# Fitting an antibody to the strands and helix of a phage protein

This site asks a binder to cover greasy side chains while accommodating the charges scattered among them. Its strands mix valines and aromatics with lysine, arginine and aspartate, and the neighbouring helix sets a phenylalanine beside several acids. The target is a coil containing protein from an unclassified member of the Caudoviricetes, and the binder is an antibody Fv. All structures and outcomes here come from prediction, with nothing measured.

Target sequence: MFIYTVVLEDWSFGELNDAAKYAEFDNPEEAFALHDEIDGVMESNGTGDHLFEGKLYDSVDVKVSRKK

Starting antibody: VH: QVQLKESGPGLVAPSQSLSITCTVSGFSLRHADINWVRQPPEKGLEWLGMITNSGIKRYNSALKSRLSITKDNSKSQVFLKMNSLQTDDTARYYCAMSLRLDVLDYWGQGTLVTVSA VL: NIMMTQSPSSLAVSAGEKVTMSCKSSQSLLDELFDEILLAWYQQKPGQSPKLLIYWADDRESGVPDRFTGSGSGTDFTLTINSVQTEDLAVYYCHQSLGKPTFGGGTKLEIK

The predicted pose of the binder on its target:
Amino acid sequence: MFIYTVVLEDWSFGELNDAAKYAEFDNPEEAFALHDEIDGVMESNGTGDHLFEGKLYDSVDVKVSRKK
Amino acid sequence: QVQLKESGPGLVAPSQSLSITCTVSGFSLRHADINWVRQPPEKGLEWLGMITNSGIKRYNSALKSRLSITKDNSKSQVFLKMNSLQTDDTARYYCAMSLRLDVLDYWGQGTLVTVSA
Amino acid sequence: NIMMTQSPSSLAVSAGEKVTMSCKSSQSLLDELFDEILLAWYQQKPGQSPKLLIYWADDRESGVPDRFTGSGSGTDFTLTINSVQTEDLAVYYCHQSLGKPTFGGGTKLEIK
């Protein structure tokens, strides 16, 4: 029914500039666990950024969408 | 069960600041976005702003200079501050949680704020 | 900002009648990353908080009677109540969340 997507986001000056799907899960607990892991890395690395596929992201979210 | 409850001052004098607390239970603020919405008496809904799970803030452009949204994840509380109140800021103020692509899944009961001399 | 226009602003019908109300957006509400239409409908009964009725244009929230149907795409959206009941007395708001969230002005439904 639902897909739980861990999404990396870039929020320069309060505007969403880019977003990327990092991982998808059928199980929300797995999605939130990964979210918490990435959020913890962002908090601990001093810059608040996470590098993914050559781009930097400063926010992580779990988005719930329709399973297709 | 997800529940949201707003707590605010009730009555505020013009030119003063408003502070409202949204207390969330049954879900982690680390995983949810919280929106603020107000409704003047006999009028429609107006989105004020939001704070994302990771702490990013967005504001209604017309009100941005007067608004501040913050949160404390450990207390499960989100805070709305609005400066320079006028009588037309009289409204019921709601917090609402969004999970499904910013759908407002859960709403508080709202707290009435009256701005009167 | 994305503008949301609802019509009519109010209407009155007898119980059992079919009601249709319109919501139009100033631009497409399609989220291309997720391929979902970010349009929702909220019901607000007198003295109550708004309640989610329809999400993603056409999905009914749990516990919402099947007489409520959301439809539309692009910029034109419709909420239909196939056989209005007396408890459906409310204001109905459409809402978009593709950009900074905005609500329509509402449609007030009264029962004669």

Antibody residues are marked HC (heavy chain) or LC (light chain) and numbered sequentially along each chain; unmarked residues belong to the target. At the outset, the HC loops reach from helix residues F32 and D36 across the D61–V64 strand to W11, while the LC covers K21 and the basic tail at R66 and K68. Each mutant is built on the current lead and compared with it.

## The heavy-chain loops

HC R58S + HC L99Y + LC D59E gives stronger predicted binding. In CDR-H2, the arginine lay against W11; the serine instead hydrogen-bonds to the backbone of G14, and HC M50 now meets W11. A short polar group plausibly suits this loop, where glycine leaves the backbone accessible. HC Y99 only grazes V62 and V64, as the leucine did, and LC E59 keeps the salt bridge to R66. The credit cannot be divided, and all three mutations enter the current lead.

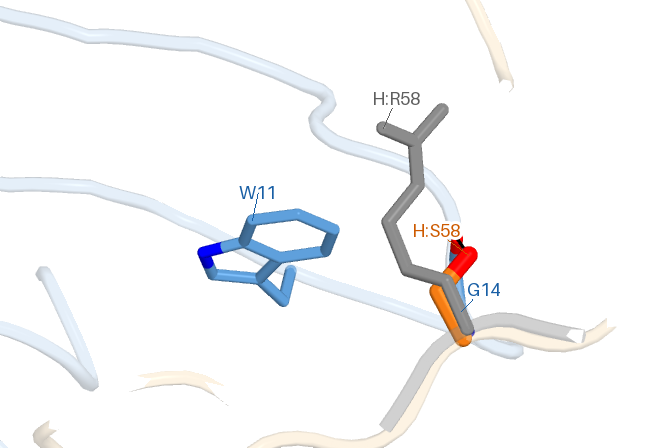
HC R58S near W11 and G14, with the old side chain gray, the new one orange and target residues blue. The close-ups each come from a single predicted structure, whose polar contacts are dashed; some don't hold up in repeat predictions, and the text doesn't count them.

With HC R30T + HC D33S + HC K57T, predicted binding is essentially unchanged. HC positions 30 and 57 merely skim H35 and G14, before and after. Serine at HC 33 removes a negative charge near D61 but finds no lasting partner. The lead stays.

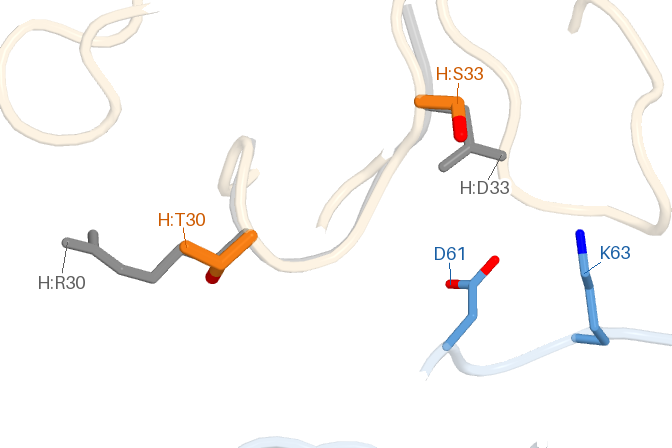
HC R30T and HC D33S, shown with D61 and K63.

HC F27L + HC R30L + HC Y99F also leaves predicted binding about level. HC L27 gives up a faint contact with F32, HC L30 brushes H35 and D39, and HC F99 settles against F32. The backbone hydrogen bond to V64 passes from HC L101 to HC R100, so contacts are rearranged without evident profit.

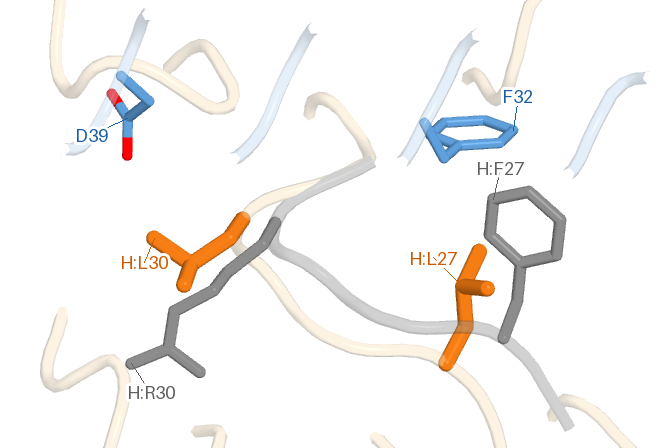
HC R30L and HC F27L, shown with F32 and D39.

## From the helix to the strand edge

Predicted binding is weaker for HC N53G + HC S58G + LC L33Y. The glycines surrender the asparagine's hydrogen bonds to H35 and the V60 backbone, and the serine's to G14; they may also loosen CDR-H2. In CDR-L1, the tyrosine trades leucine's nonpolar contact with A19 for backbone hydrogen bonds. Any of these could contribute.

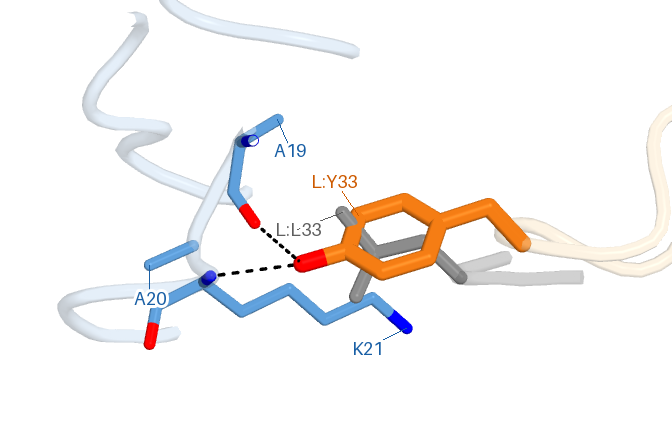
LC L33Y beside A19, A20 and K21.

HC H31M + HC N53S + HC L101M weakens predicted binding too. HC M31 lies along F32, H35 and D36 but cannot replace histidine's hydrogen bond to D36. HC S53 keeps the bonds to H35 and V60 while losing contact with D61. HC M101 touches K63 and V64 without the leucine's backbone bond to V64. The lost polar contacts are plausible causes, though none is isolated.

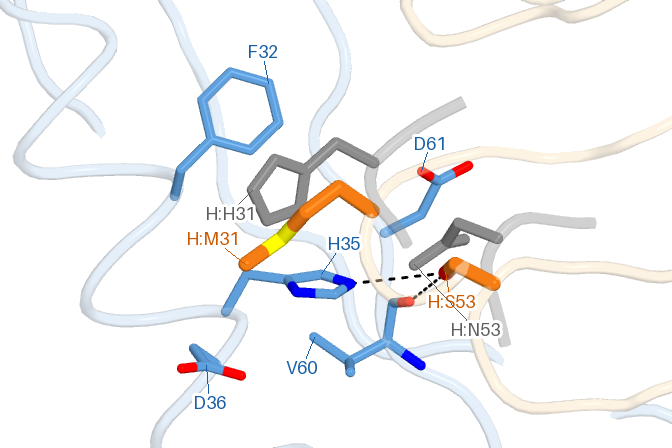
HC H31M and HC N53S among F32, H35, D36, V60 and D61.

HC D33E alone makes no appreciable difference to predicted binding. The longer acid no longer sits close to D61 and gains no partner. Taken with the earlier serine, this suggests that the apparent repulsion costs little.

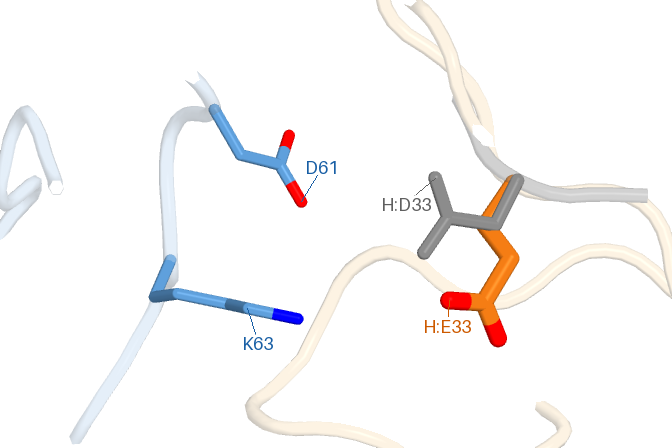
HC D33E, shown with D61 and K63.

LC L33A + LC F34T + LC D58E makes predicted binding much weaker. LC F34 spread across T5, V7, K21 and K63, whereas threonine reaches only K63 and S65. Alanine keeps the backbone bond to K21 but loses leucine's side-chain contacts with A19 and K21. Since LC E58 still pairs with R66, the likelier cause is lost hydrophobic cover over the sheet, including the aliphatic stems of its lysines.

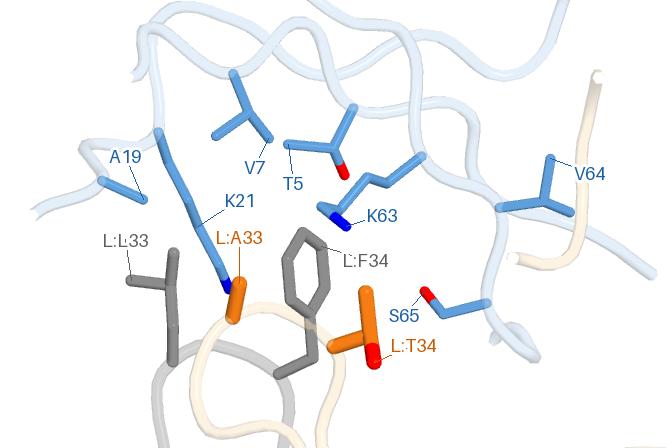
LC F34T and LC L33A over T5, V7, A19, K21, K63, V64 and S65.

## CDR-H2 and the patches around it

For HC I56L + HC S58W + HC R100D, the prediction is weaker binding. HC L56 stays against W11. The tryptophan exchanges the G14 bond for contacts with W11, L16 and E15, while HC M50 loses W11. In CDR-H3, HC D100 takes over the backbone bond to V64 from HC L101. A carboxylate beside valine may be costly to desolvate, but the contacts do not settle the cause.

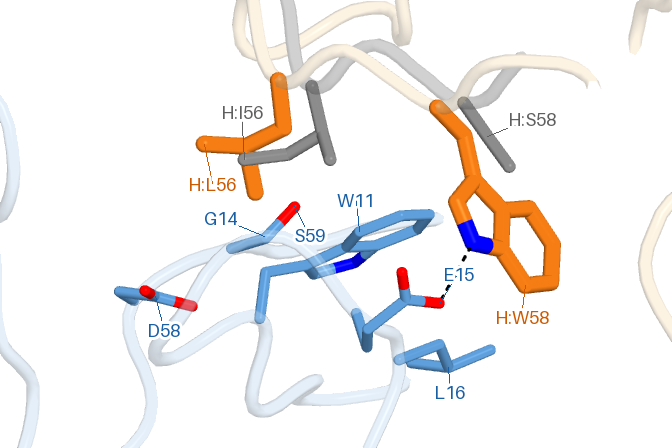
HC S58W and HC I56L, shown with W11, G14, E15, L16, D58 and S59.

HC S54G + HC Y99I + LC L29I scarcely moves predicted binding. Glycine drops the hydrogen bonds to S59 and the V60 backbone, HC I99 remains marginal, and LC 29 stays clear of the target. Either those bonds are worth little, or new contacts elsewhere, such as HC T52 with W11, compensate.

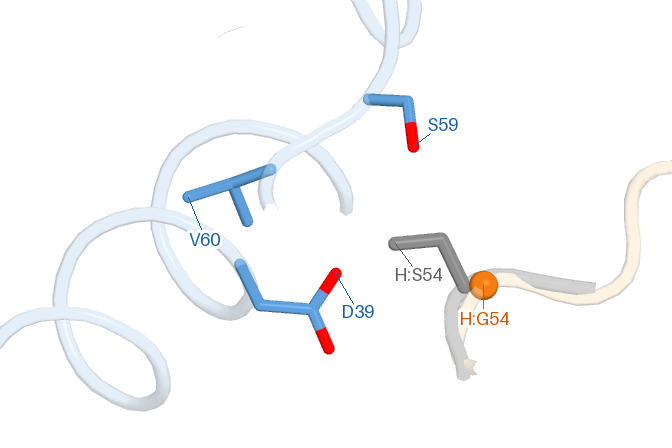
HC S54G near D39, S59 and V60.

Adding a hydroxyl with HC F27Y leaves predicted binding where it was. Either ring only brushes F32, as expected of a peripheral position.

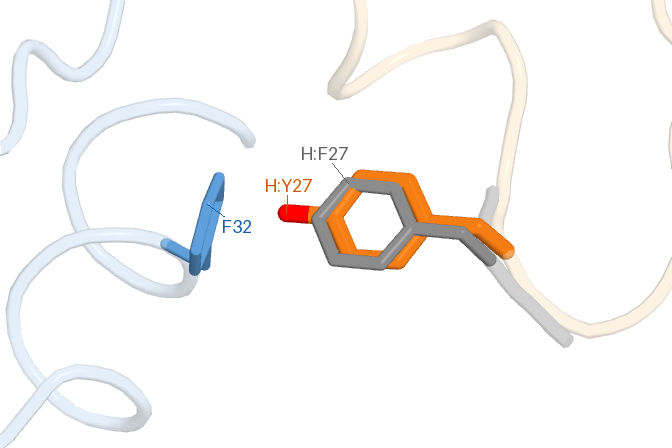
HC F27Y beside F32.

Much weaker binding is predicted for HC N53W + LC E36A + LC Y55W. HC W53 contacts F32, H35, D61 and V62, but the bonds from CDR-H2 to H35 and V60 disappear. Alanine abolishes the salt bridges from LC E36 to R66 and K68. The framework tryptophan at LC 55 leans on R66 but offers no countercharge. Losing an acid at this basic tail is a plausible cause, as is crowding by the larger rings.

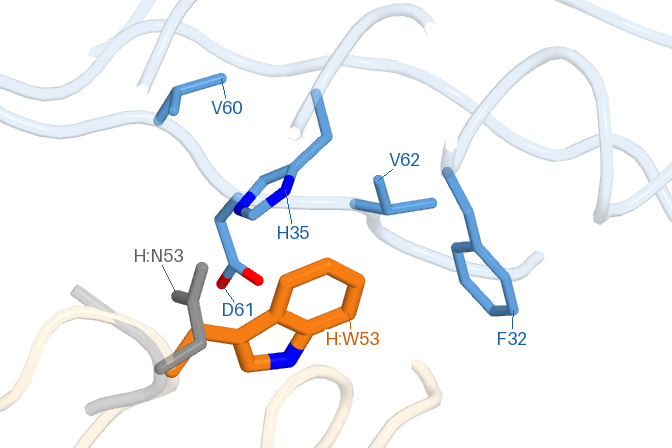
HC N53W among F32, H35, V60, D61 and V62.

## Light-chain contacts on the sheet

LC W56F holds predicted binding roughly steady. The smaller CDR-L2 ring loses F2 and V64 but retains S65 and R66, including the backbone bond to R66. Tryptophan's extra reach appears dispensable, though the lead keeps it.

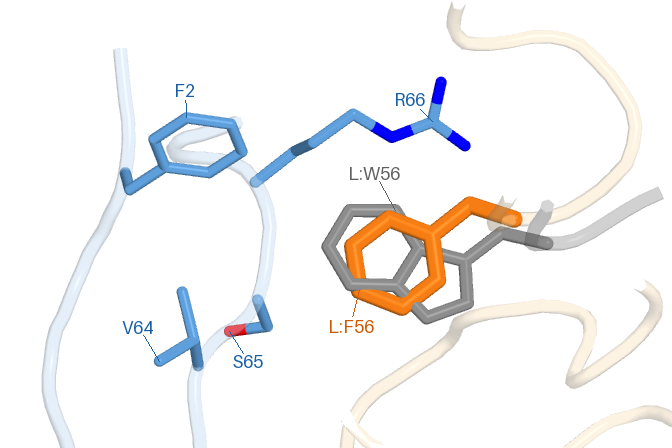
LC W56F, shown with F2, V64, S65 and R66.

On its own, LC L33Y weakens predicted binding. Tyrosine preserves contact with K21 and adds a hydrogen bond to its backbone, but leaves A19. A rigid ring may fit this spot less well than an aliphatic chain. This mutation could therefore explain at least part of the loss in the earlier mutant that carried it.

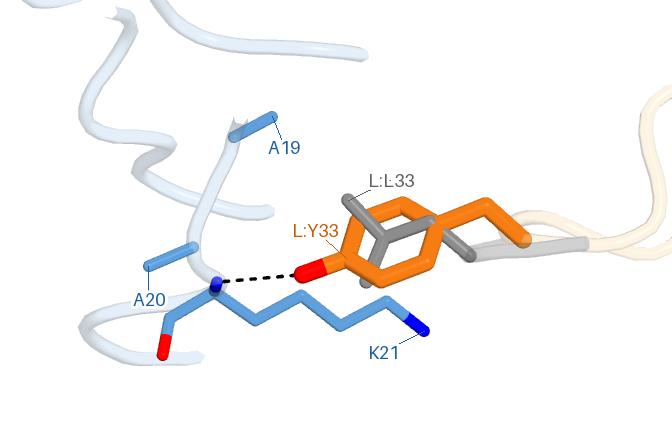
LC L33Y against the strand bearing A19, A20 and K21.

## The central strand and its flanks

HC R100T strengthens predicted binding and is carried into the current lead. Arginine rested against V64 alone; threonine nestles among F32, V62, K63 and V64 and takes over the backbone bond to V64. Aspartate made that bond too, in a mutant predicted to bind more weakly, so the advantage probably lies in threonine's compact, uncharged side chain. Its β-branching also suits strand pairing.

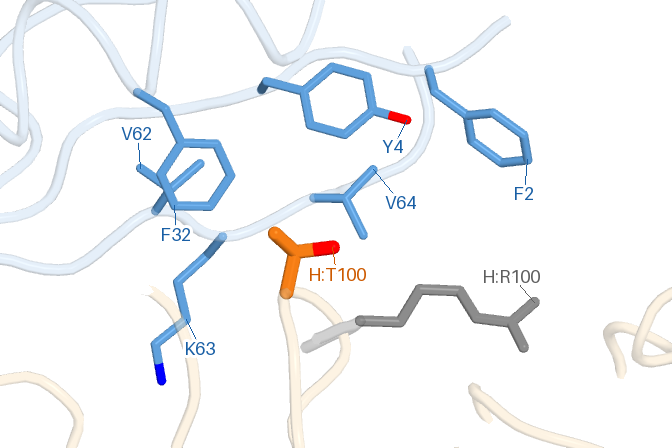
HC R100T among F2, Y4, F32, V62, K63 and V64.

Binding is predicted to be stronger again with HC N53L + HC S54T + HC D102H, which becomes the current lead. Leucine replaces hydrogen bonds to H35 and D61 with nonpolar contact against both. HC T54 keeps the S59 bond and lies against D39 and V60. HC D102 formed a salt bridge with K63 but sat close to D61; histidine hydrogen-bonds to D61 and the V62 backbone while still touching K63. Turning a repulsion into a bond may help, although the three mutations are only seen together.

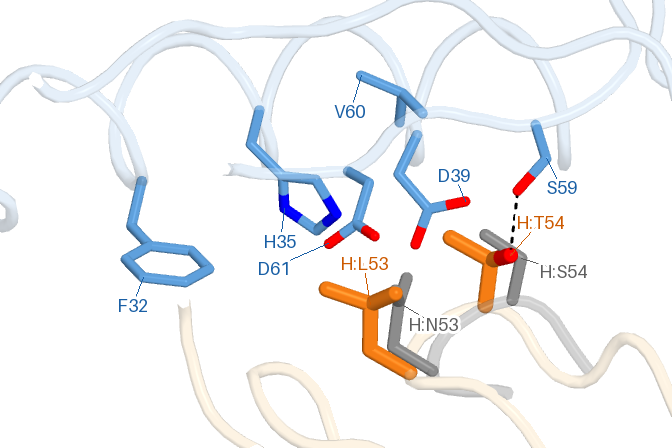
HC S54T and HC N53L, shown with F32, H35, D39, S59, V60 and D61.

HC H31E + HC I56W + HC H102Y yields weaker predicted binding. The whole pose shifts: HC E31 leaves F32 and D36 and makes a backbone bond with Y4, HC W56 loses W11, and HC Y102 keeps K63 without histidine's hydrogen bonds. An acid facing D36 could drive the movement, but so could the bulkier rings.

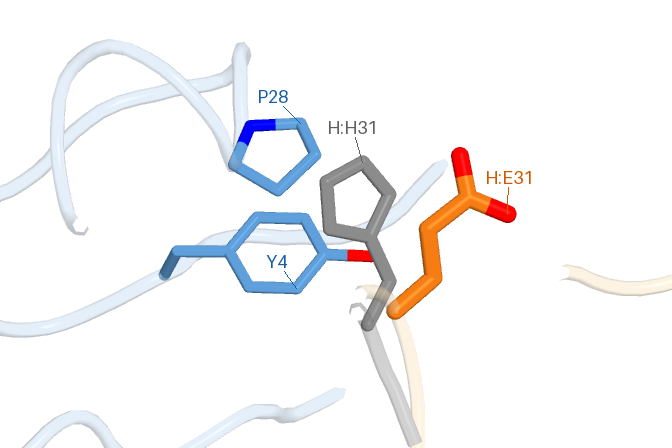
HC H31E with Y4 and P28, the old binder laid onto the new pose.

LC L33K leaves predicted binding about the same and is not adopted. Lysine keeps the backbone bond to K21 and, unlike tyrosine, still lies against A19, where it also bonds to the backbone. Its flexible stem apparently stands in for leucine.

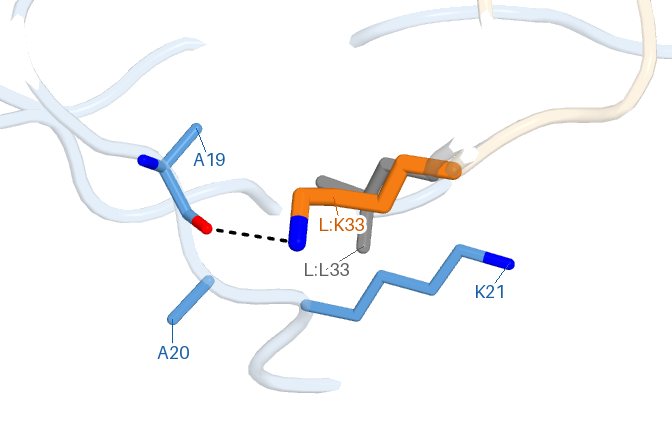
LC L33K alongside A19, A20 and K21.

## What the target wants

The best design carries HC N53L + HC S54T + HC R58S + HC L99Y + HC R100T + HC D102H + LC D59E. Its predicted binding is much stronger than the starting antibody's, and its interface is modelled with confidence.

Final antibody: VH: QVQLKESGPGLVAPSQSLSITCTVSGFSLRHADINWVRQPPEKGLEWLGMITLTGIKSYNSALKSRLSITKDNSKSQVFLKMNSLQTDDTARYYCAMSYTLHVLDYWGQGTLVTVSA VL: NIMMTQSPSSLAVSAGEKVTMSCKSSQSLLDELFDEILLAWYQQKPGQSPKLLIYWADERESGVPDRFTGSGSGTDFTLTINSVQTEDLAVYYCHQSLGKPTFGGGTKLEIK

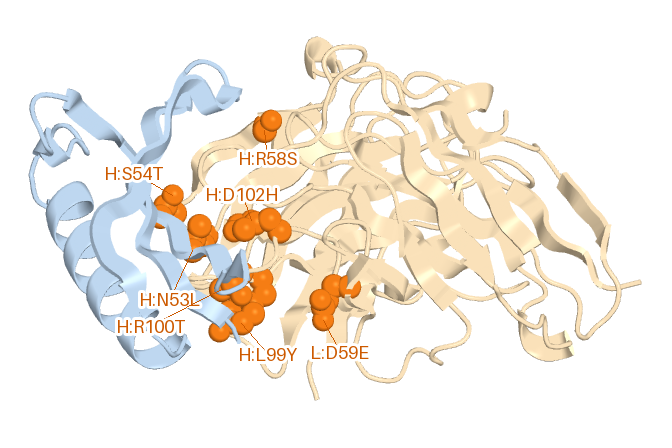
The final complex, with the target pale blue, the binder pale orange and side chains that differ from the start as orange spheres.

At the centre, the predictions favor a compact, uncharged residue at HC 100, where threonine pairs with V64 and fits against Y4, F32 and V62. This is the only gain traced to a single mutation. Evidence from combined mutants supports histidines at HC 31 and HC 102 to bond with D36 and D61, a mid-sized hydrophobe at HC 53, an aliphatic residue at HC 56 against W11, and serine at HC 58 by G14.

On the light chain, they favor an aliphatic stem at LC 33, aromatic cover from LC 34 and LC 56, and acids at LC 36, 58 and 59 around the basic tail. HC 27, 30, 33 and 99 appear tolerant. The predictions argue against tyrosine at LC 33 and, less directly, against shrinking LC 33 and 34 together, removing the acid at LC 36, placing an acid at HC 31 or HC 100, or crowding CDR-H2 with tryptophan.